The target was a DUF6984 family protein from Achromobacter.

Target sequence: MMRKLRAAEIGFLKKMIECSGCERKISWPLEDLLVEEMDDGDMGSLSFVSEKSCRALGEDIAKTEFFDKDGILVLVTLSLDNYGDLFEMDVWKTDFSRLIAFPIV

Starting nanobody binder, numbered sequentially: QVQLVETGGGSVQAGDSLTLSCAASERISRALAIGWYRQVPGKEREPVAALLVSSGPTNYADSVEGRFTISRDNAKNTMYLRMSSLKPEDTAVYYCAAKYKNRYTGSRLYWGQGTQVTVSS

All structures and outcomes here were computational predictions, not laboratory measurements.

## Variant 1

The binder mutations p.Lys101Leu + p.Arg108Lys lay in CDR3. Lys101 had contacted target Leu57 and formed a salt bridge with Asp60, while Arg108 had rested against target Met38. Predicted engagement was greatly reduced relative to the starting design, which remained the reference. No reliable pose emerged, though losing the charge opposite Asp60 may have contributed.

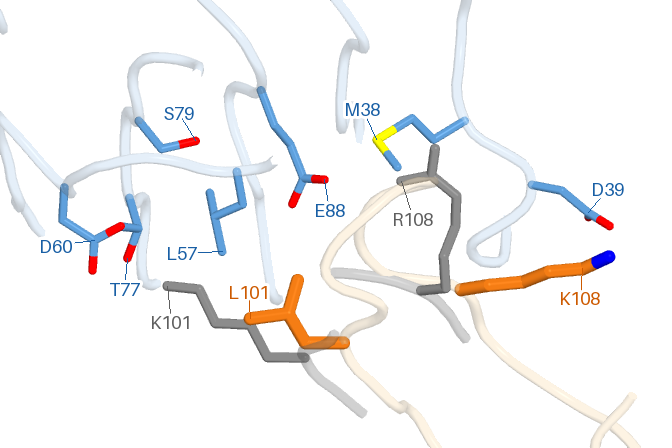
Binder p.Lys101Leu + p.Arg108Lys near target Met38, Leu57 and Asp60, with old side chains gray, new ones orange and target residues blue. These views use one predicted model apiece and draw its polar contacts as dashes; the text counts only contacts that most of the models share.

## Variant 2

Before p.Ala50Tyr + p.Arg103Glu, binder Ala50 (CDR2) lay against target Asp95 and Phe96, and Arg103 (CDR3) shared a backbone hydrogen bond with target Leu57. Predicted binding went down. The backbone bond survived, but Tyr50 met target Thr94 instead, and binder Asn59 lost its contacts, suggesting that the ring crowded this patch.

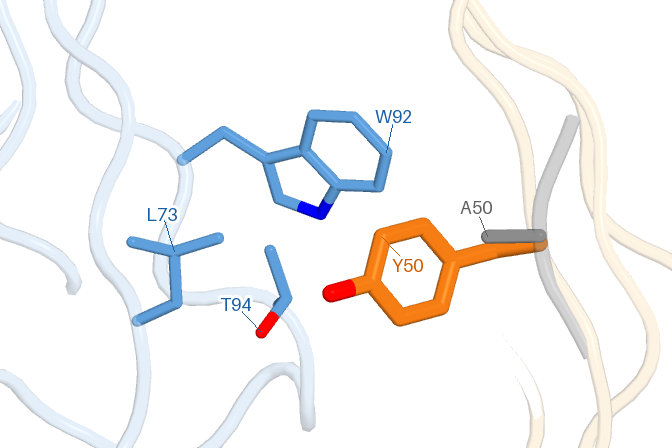
Binder p.Ala50Tyr near target Trp92 and Thr94, with the old binder overlaid on the new pose.

## Variant 3

In CDR3, p.Arg108His + p.Leu109His replaced residues touching target Met38 and target Asp40 and Phe96, respectively. Relative to the reference, modelled binding deteriorated sharply. His108 made no stable contact. His109 kept its partners and added target Met43, but binder Ala33 and Pro47 lost Phe96, suggesting disturbed packing around that ring.

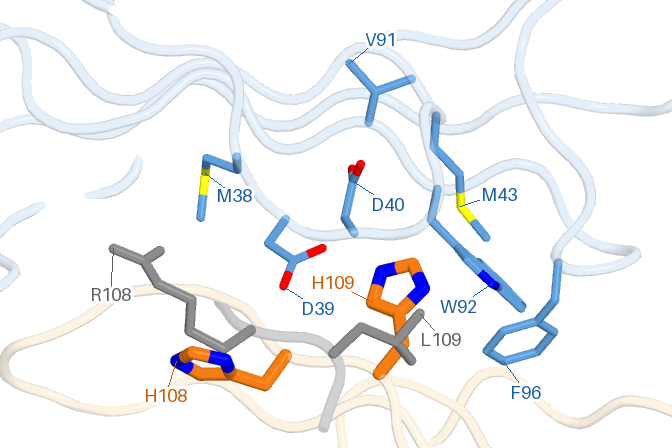
Binder p.Arg108His + p.Leu109His near target Met38, Asp40, Met43 and Phe96.

## Variant 4

The combination p.Ala50Lys + p.Lys99Ile + p.Arg108Asp altered the contacts with target Asp95, Phe96 and Met38, and removed a CDR3 lysine that had paired with target Asp90 and touched Trp92. Predicted engagement was reduced. In a different pose, Lys50 took over the Asp90 salt bridge, Ile99 met Phe96 and Asp108 had no stable partner. Relocating the charge may have reoriented the binder.

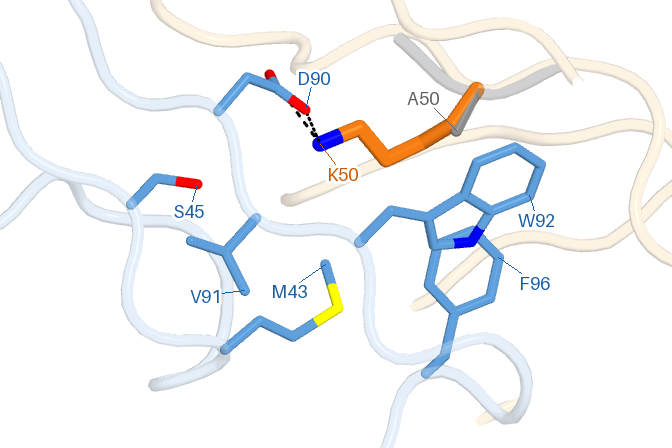
Binder p.Ala50Lys near target Asp90, Trp92 and Phe96, with the old binder overlaid on the new pose.

## Variant 5

In p.Lys101Phe + p.Thr105Tyr + p.Arg108Ser, the partners of target Leu57, Asp60 and Met38 changed alongside CDR3 Thr105, which had grazed target Phe87 and Glu88. Predicted binding fell steeply. The complex could not be placed reliably; removing two positive charges plausibly suited this acidic surface poorly.

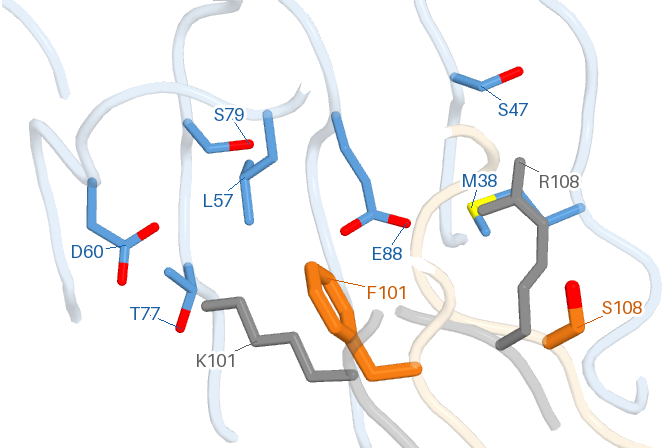
Binder p.Lys101Phe + p.Arg108Ser near target Met38, Leu57 and Asp60.

## Variant 6

The pair p.Ile34Arg + p.Gly35Asn changed CDR1 residues that had only brushed target Phe96. Against the reference, computed binding deteriorated severely. There was no dependable pose to explain this, although larger polar side chains might have disrupted the nanobody's own packing.

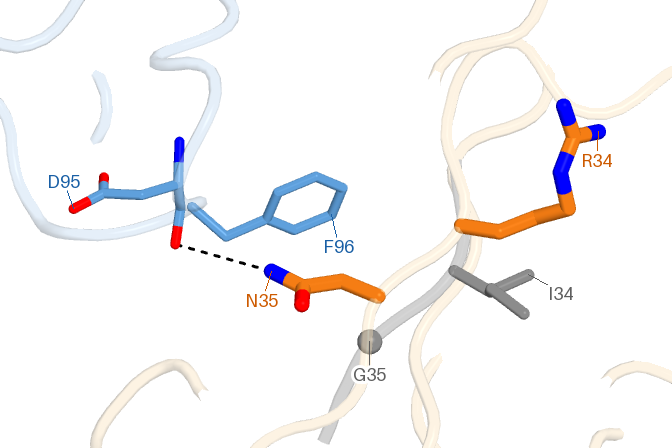
Binder p.Ile34Arg + p.Gly35Asn near target Asp95 and Phe96.

## Variant 7

Before p.Leu52Arg + p.Ser107Thr, CDR2 Leu52 touched target Trp92 and Thr94, while CDR3 Ser107 contacted target Asp90 and hydrogen-bonded to Glu88 through backbone and side chain. Predicted engagement improved, and this variant became the reference. Both new residues kept those contacts. Binder Leu32 gained target Trp92, and binder Trp111 bonded to the target Asp39 backbone, perhaps outweighing a lost bond between binder Asn59 and Thr94.

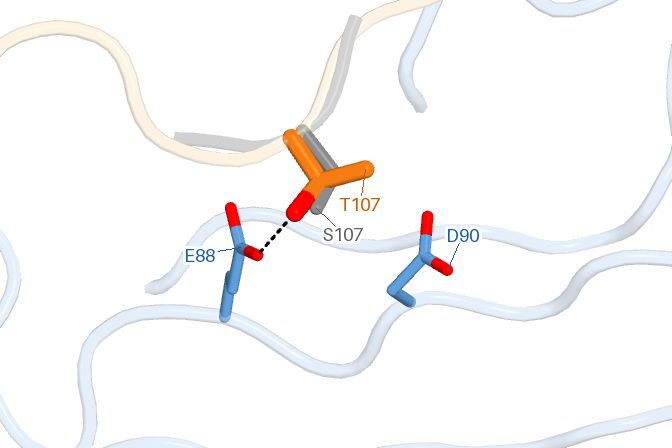
Binder p.Ser107Thr near target Glu88 and Asp90.

## Variant 8

The mutations p.Ala50Val + p.Arg103Phe revisited the positions facing target Asp95 and Phe96 and the target Leu57 backbone. Predicted binding stayed about level, and neither was retained. Those contacts persisted, suggesting that valine was small enough to fit and that position 103 worked mainly through its backbone.

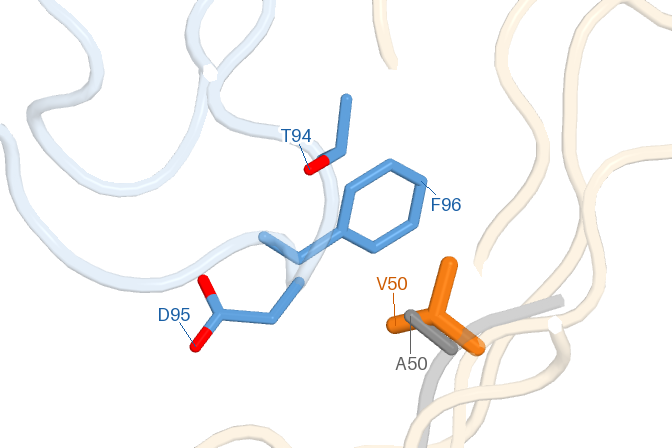
Binder p.Ala50Val near target Thr94, Asp95 and Phe96.

## Variant 9

In CDR3, p.Lys101Arg + p.Tyr104Glu replaced the lysine facing target Leu57 and Asp60 and a tyrosine resting on target Ala56. Relative to the reference, predicted binding improved, and both were carried forward. Arg101 preserved the packing and salt bridge, while Glu104 only skimmed target Arg55 and Phe87. Arginine's broader charged group may have suited Asp60, but the two effects were not separated.

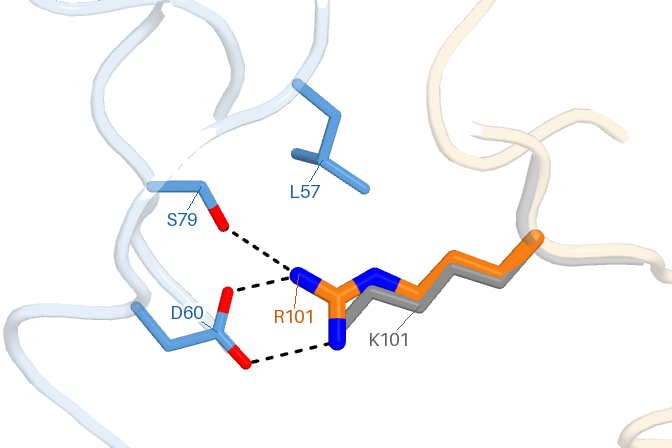
Binder p.Lys101Arg near target Leu57, Asp60 and Ser79.

## Variant 10

The CDR3 pair p.Asn102Ser + p.Thr105Val changed marginal contacts with target Leu57 and with target Phe87 and Glu88, respectively. Predicted engagement was comparable to the reference, which was kept. Both new residues remained peripheral, probably explaining the similarity.

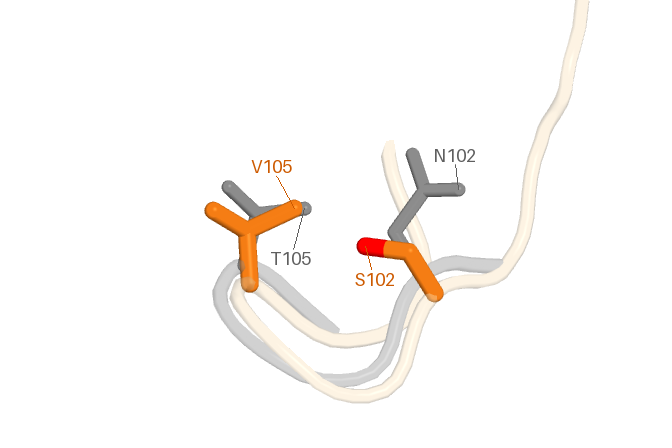
Binder p.Asn102Ser + p.Thr105Val, with no target residue close enough to draw.

## Variant 11

Before p.Leu32Tyr + p.Arg52Leu + p.Arg108Lys, binder Leu32 (CDR1) and Arg52 touched target Trp92, with Arg52 also reaching Thr94. Binder Arg108 contacted target Met38 and by now formed a salt bridge with Glu88. Predicted binding dropped sharply. The Trp92 contacts survived, but Leu52 missed Thr94, Lys108 had no stable partner and binder Trp111 lost its hydrogen bond. Charge alone seemed insufficient at position 108.

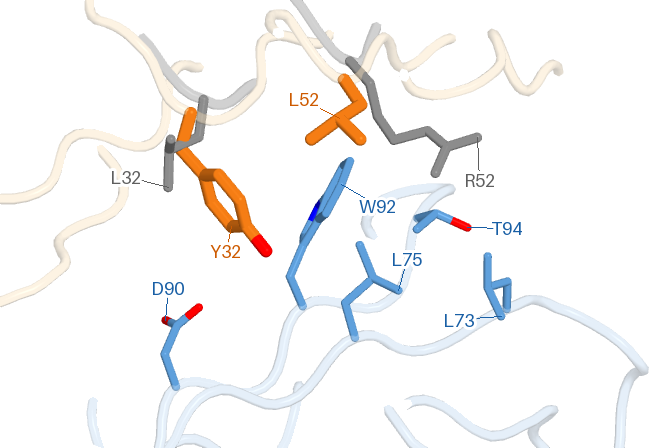
Binder p.Leu32Tyr + p.Arg52Leu near target Asp90, Trp92 and Thr94.

## Variant 12

With p.Ala97Tyr + p.Thr105Phe, aromatic rings replaced CDR3 Ala97, which had no stable target contact, and Thr105, at the edge of target Phe87 and Glu88. Against the reference, modelled binding deteriorated. Phe105 stayed peripheral. Tyr97 reached target Phe96 while binder Tyr37 lost its packing there, suggesting competition for space, and binder Trp111 lost its hydrogen bond.

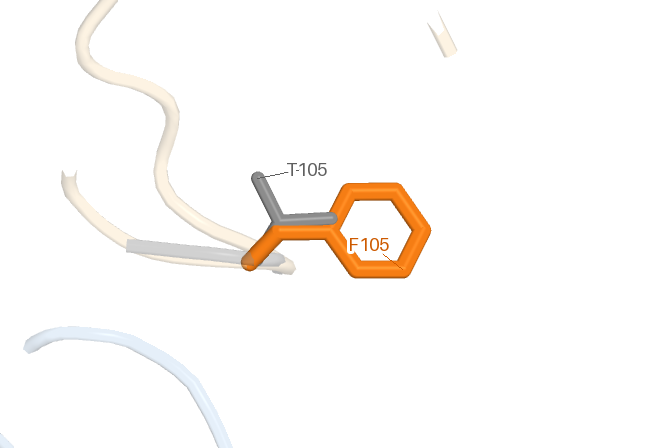
Binder p.Thr105Phe, with no target residue close enough to draw.

## Variant 13

The set p.Leu32Tyr + p.Thr107Arg + p.Arg108Gly replaced residues that together contacted target Trp92, Glu88, Asp90 and Met38. Predicted engagement was greatly reduced. The pose shifted: Tyr32 hydrogen-bonded to target Thr77, while Arg107 and Gly108 engaged target Asp39. These bonds apparently did not compensate for releasing Glu88.

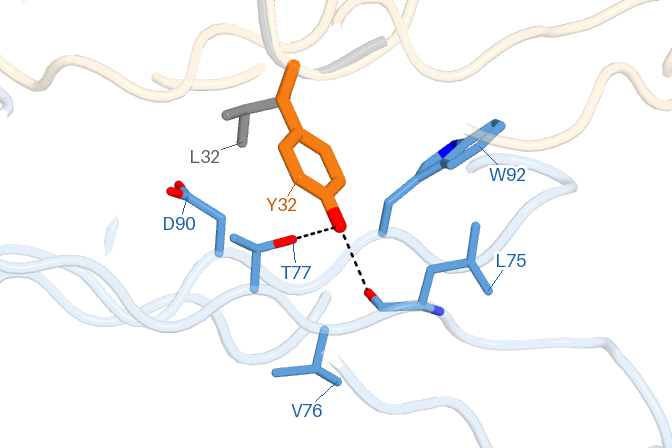
Binder p.Leu32Tyr near target Thr77, Asp90 and Trp92, with the old binder overlaid on the new pose.

## Variant 14

In p.Leu32Trp + p.Asn102Trp, tryptophans replaced the leucine against target Trp92 and the asparagine grazing target Leu57. Predicted binding went far down. Trp102 remained marginal, whereas Trp32 lost the Trp92 contact, possibly through excess bulk. Binder Pro47 also lost target Phe96, and binder Trp111 its hydrogen bond.

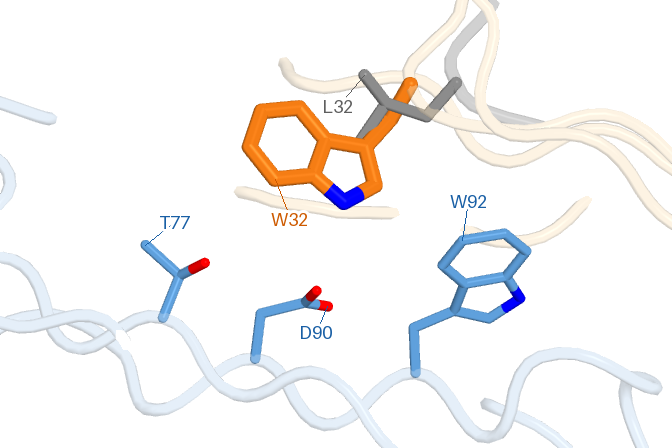
Binder p.Leu32Trp near target Thr77, Asp90 and Trp92.

## Variant 15

The mutations p.Ser55Thr + p.Asn102Ser affected a CDR2 serine without a stable target partner and the asparagine bordering target Leu57. Predicted binding persisted essentially unchanged, and the reference stood. Neither residue gained contacts, consistent with modest changes outside the interface core.

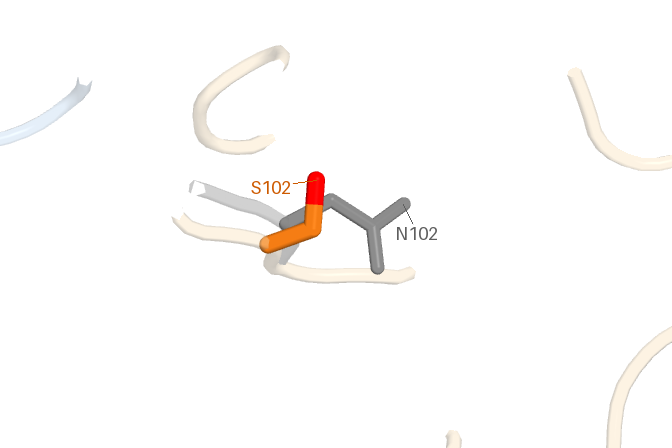
Binder p.Asn102Ser, with no target residue close enough to draw.

## Variant 16

Before p.Ala50Ser + p.Thr107Ser, Ala50 touched target Asp95 and Phe96, and Thr107 engaged target Glu88 and Asp90. Predicted engagement was greatly reduced. Ser50 exchanged Asp95 for a hydrogen bond to the target Thr94 backbone, and Ser107 kept its partners. However, the binder Leu32 and Trp111 contacts gained in variant 7 disappeared, suggesting that small changes had spread across the interface.

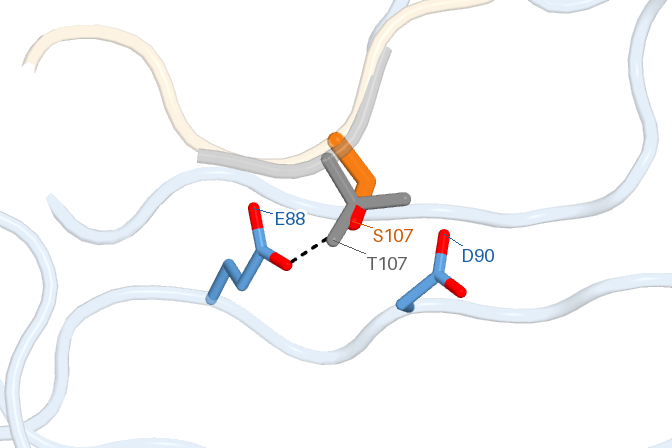
Binder p.Thr107Ser near target Glu88 and Asp90.

## Variant 17

The combination p.Pro57Ala + p.Asn102Ser + p.Thr105Val changed a CDR2 proline lacking stable target contact and the residues skimming target Leu57, Phe87 and Glu88. Relative to the reference, predicted binding improved, and all three were retained. The contacts did not explain this: none was gained, and binder Arg52 lost target Thr94. Comparison with variant 10 implicated p.Pro57Ala in this background, perhaps through altered backbone flexibility.

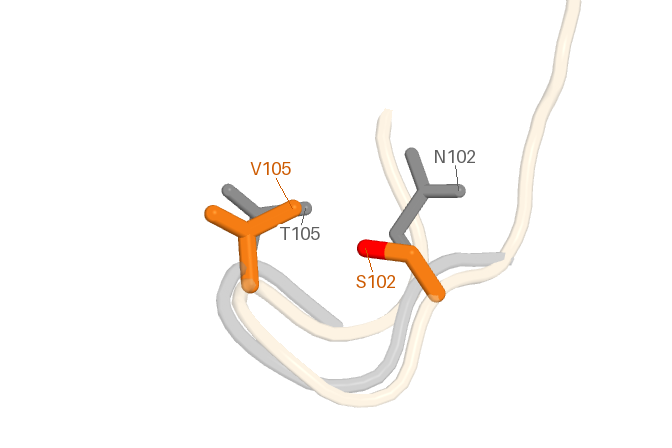
Binder p.Asn102Ser + p.Thr105Val, with no target residue close enough to draw.

## Variant 18

In p.Leu32Tyr + p.Arg101Leu + p.Thr107Ser, partners of target Trp92, Glu88 and Asp90 changed alongside Arg101, which by now engaged target Ser79 as well as Leu57 and Asp60. Predicted binding fell steeply. Leu101 kept only Leu57. New hydrogen bonds from Tyr32 and Ser107 to Asp90 apparently could not offset the lost polar contacts.

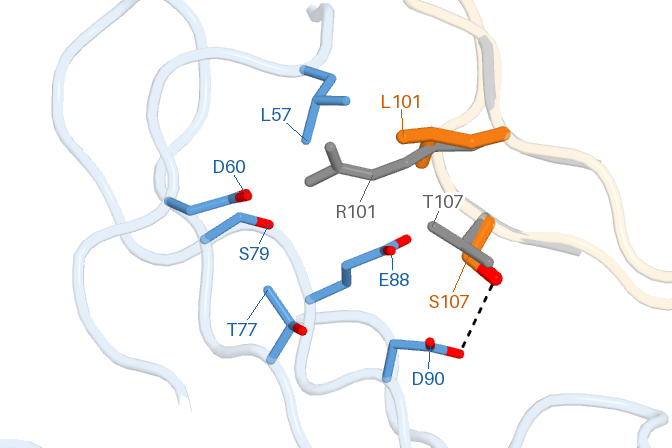
Binder p.Arg101Leu + p.Thr107Ser near target Leu57, Asp60, Ser79, Glu88 and Asp90.

## Final design and target preferences

Variant 17 was the best design, with predicted binding far above the start. It carried p.Leu52Arg + p.Pro57Ala + p.Lys101Arg + p.Asn102Ser + p.Tyr104Glu + p.Thr105Val + p.Ser107Thr.

Final sequence: QVQLVETGGGSVQAGDSLTLSCAASERISRALAIGWYRQVPGKEREPVAALRVSSGATNYADSVEGRFTISRDNAKNTMYLRMSSLKPEDTAVYYCAAKYRSREVGTRLYWGQGTQVTVSS

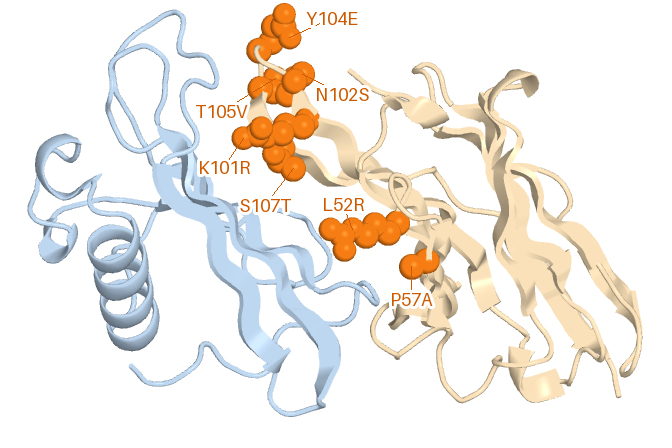
The final complex, with the target pale blue, the binder pale orange and side chains differing from the start as orange spheres.

The predictions favored basic CDR3 side chains facing the target's acids: binder Lys99, Arg101 and Arg108 opposite target Asp90, Asp60 and Glu88, respectively, with binder Thr107 also hydrogen-bonding to Glu88. They likewise favored close packing around two target rings, with binder Leu32, Ala33 and Arg52 against Trp92, and binder Ala33, Tyr37, Pro47, Leu109 and a small nonpolar residue at 50 around Phe96. Framework Glu44 and Trp111 added polar links to target Arg98 and Asp39. Binder position 103 kept its backbone bond with every side chain tried, and alanine was preferred to proline at binder position 57.

The predictions disfavored binders that lost the charge at 99 or 101, replaced Arg108 or Thr107, placed aromatics at 32 or 97, enlarged 34 and 35, or put bulky or polar residues at 50. Because these mutations were made in combinations, their individual costs remained inferences.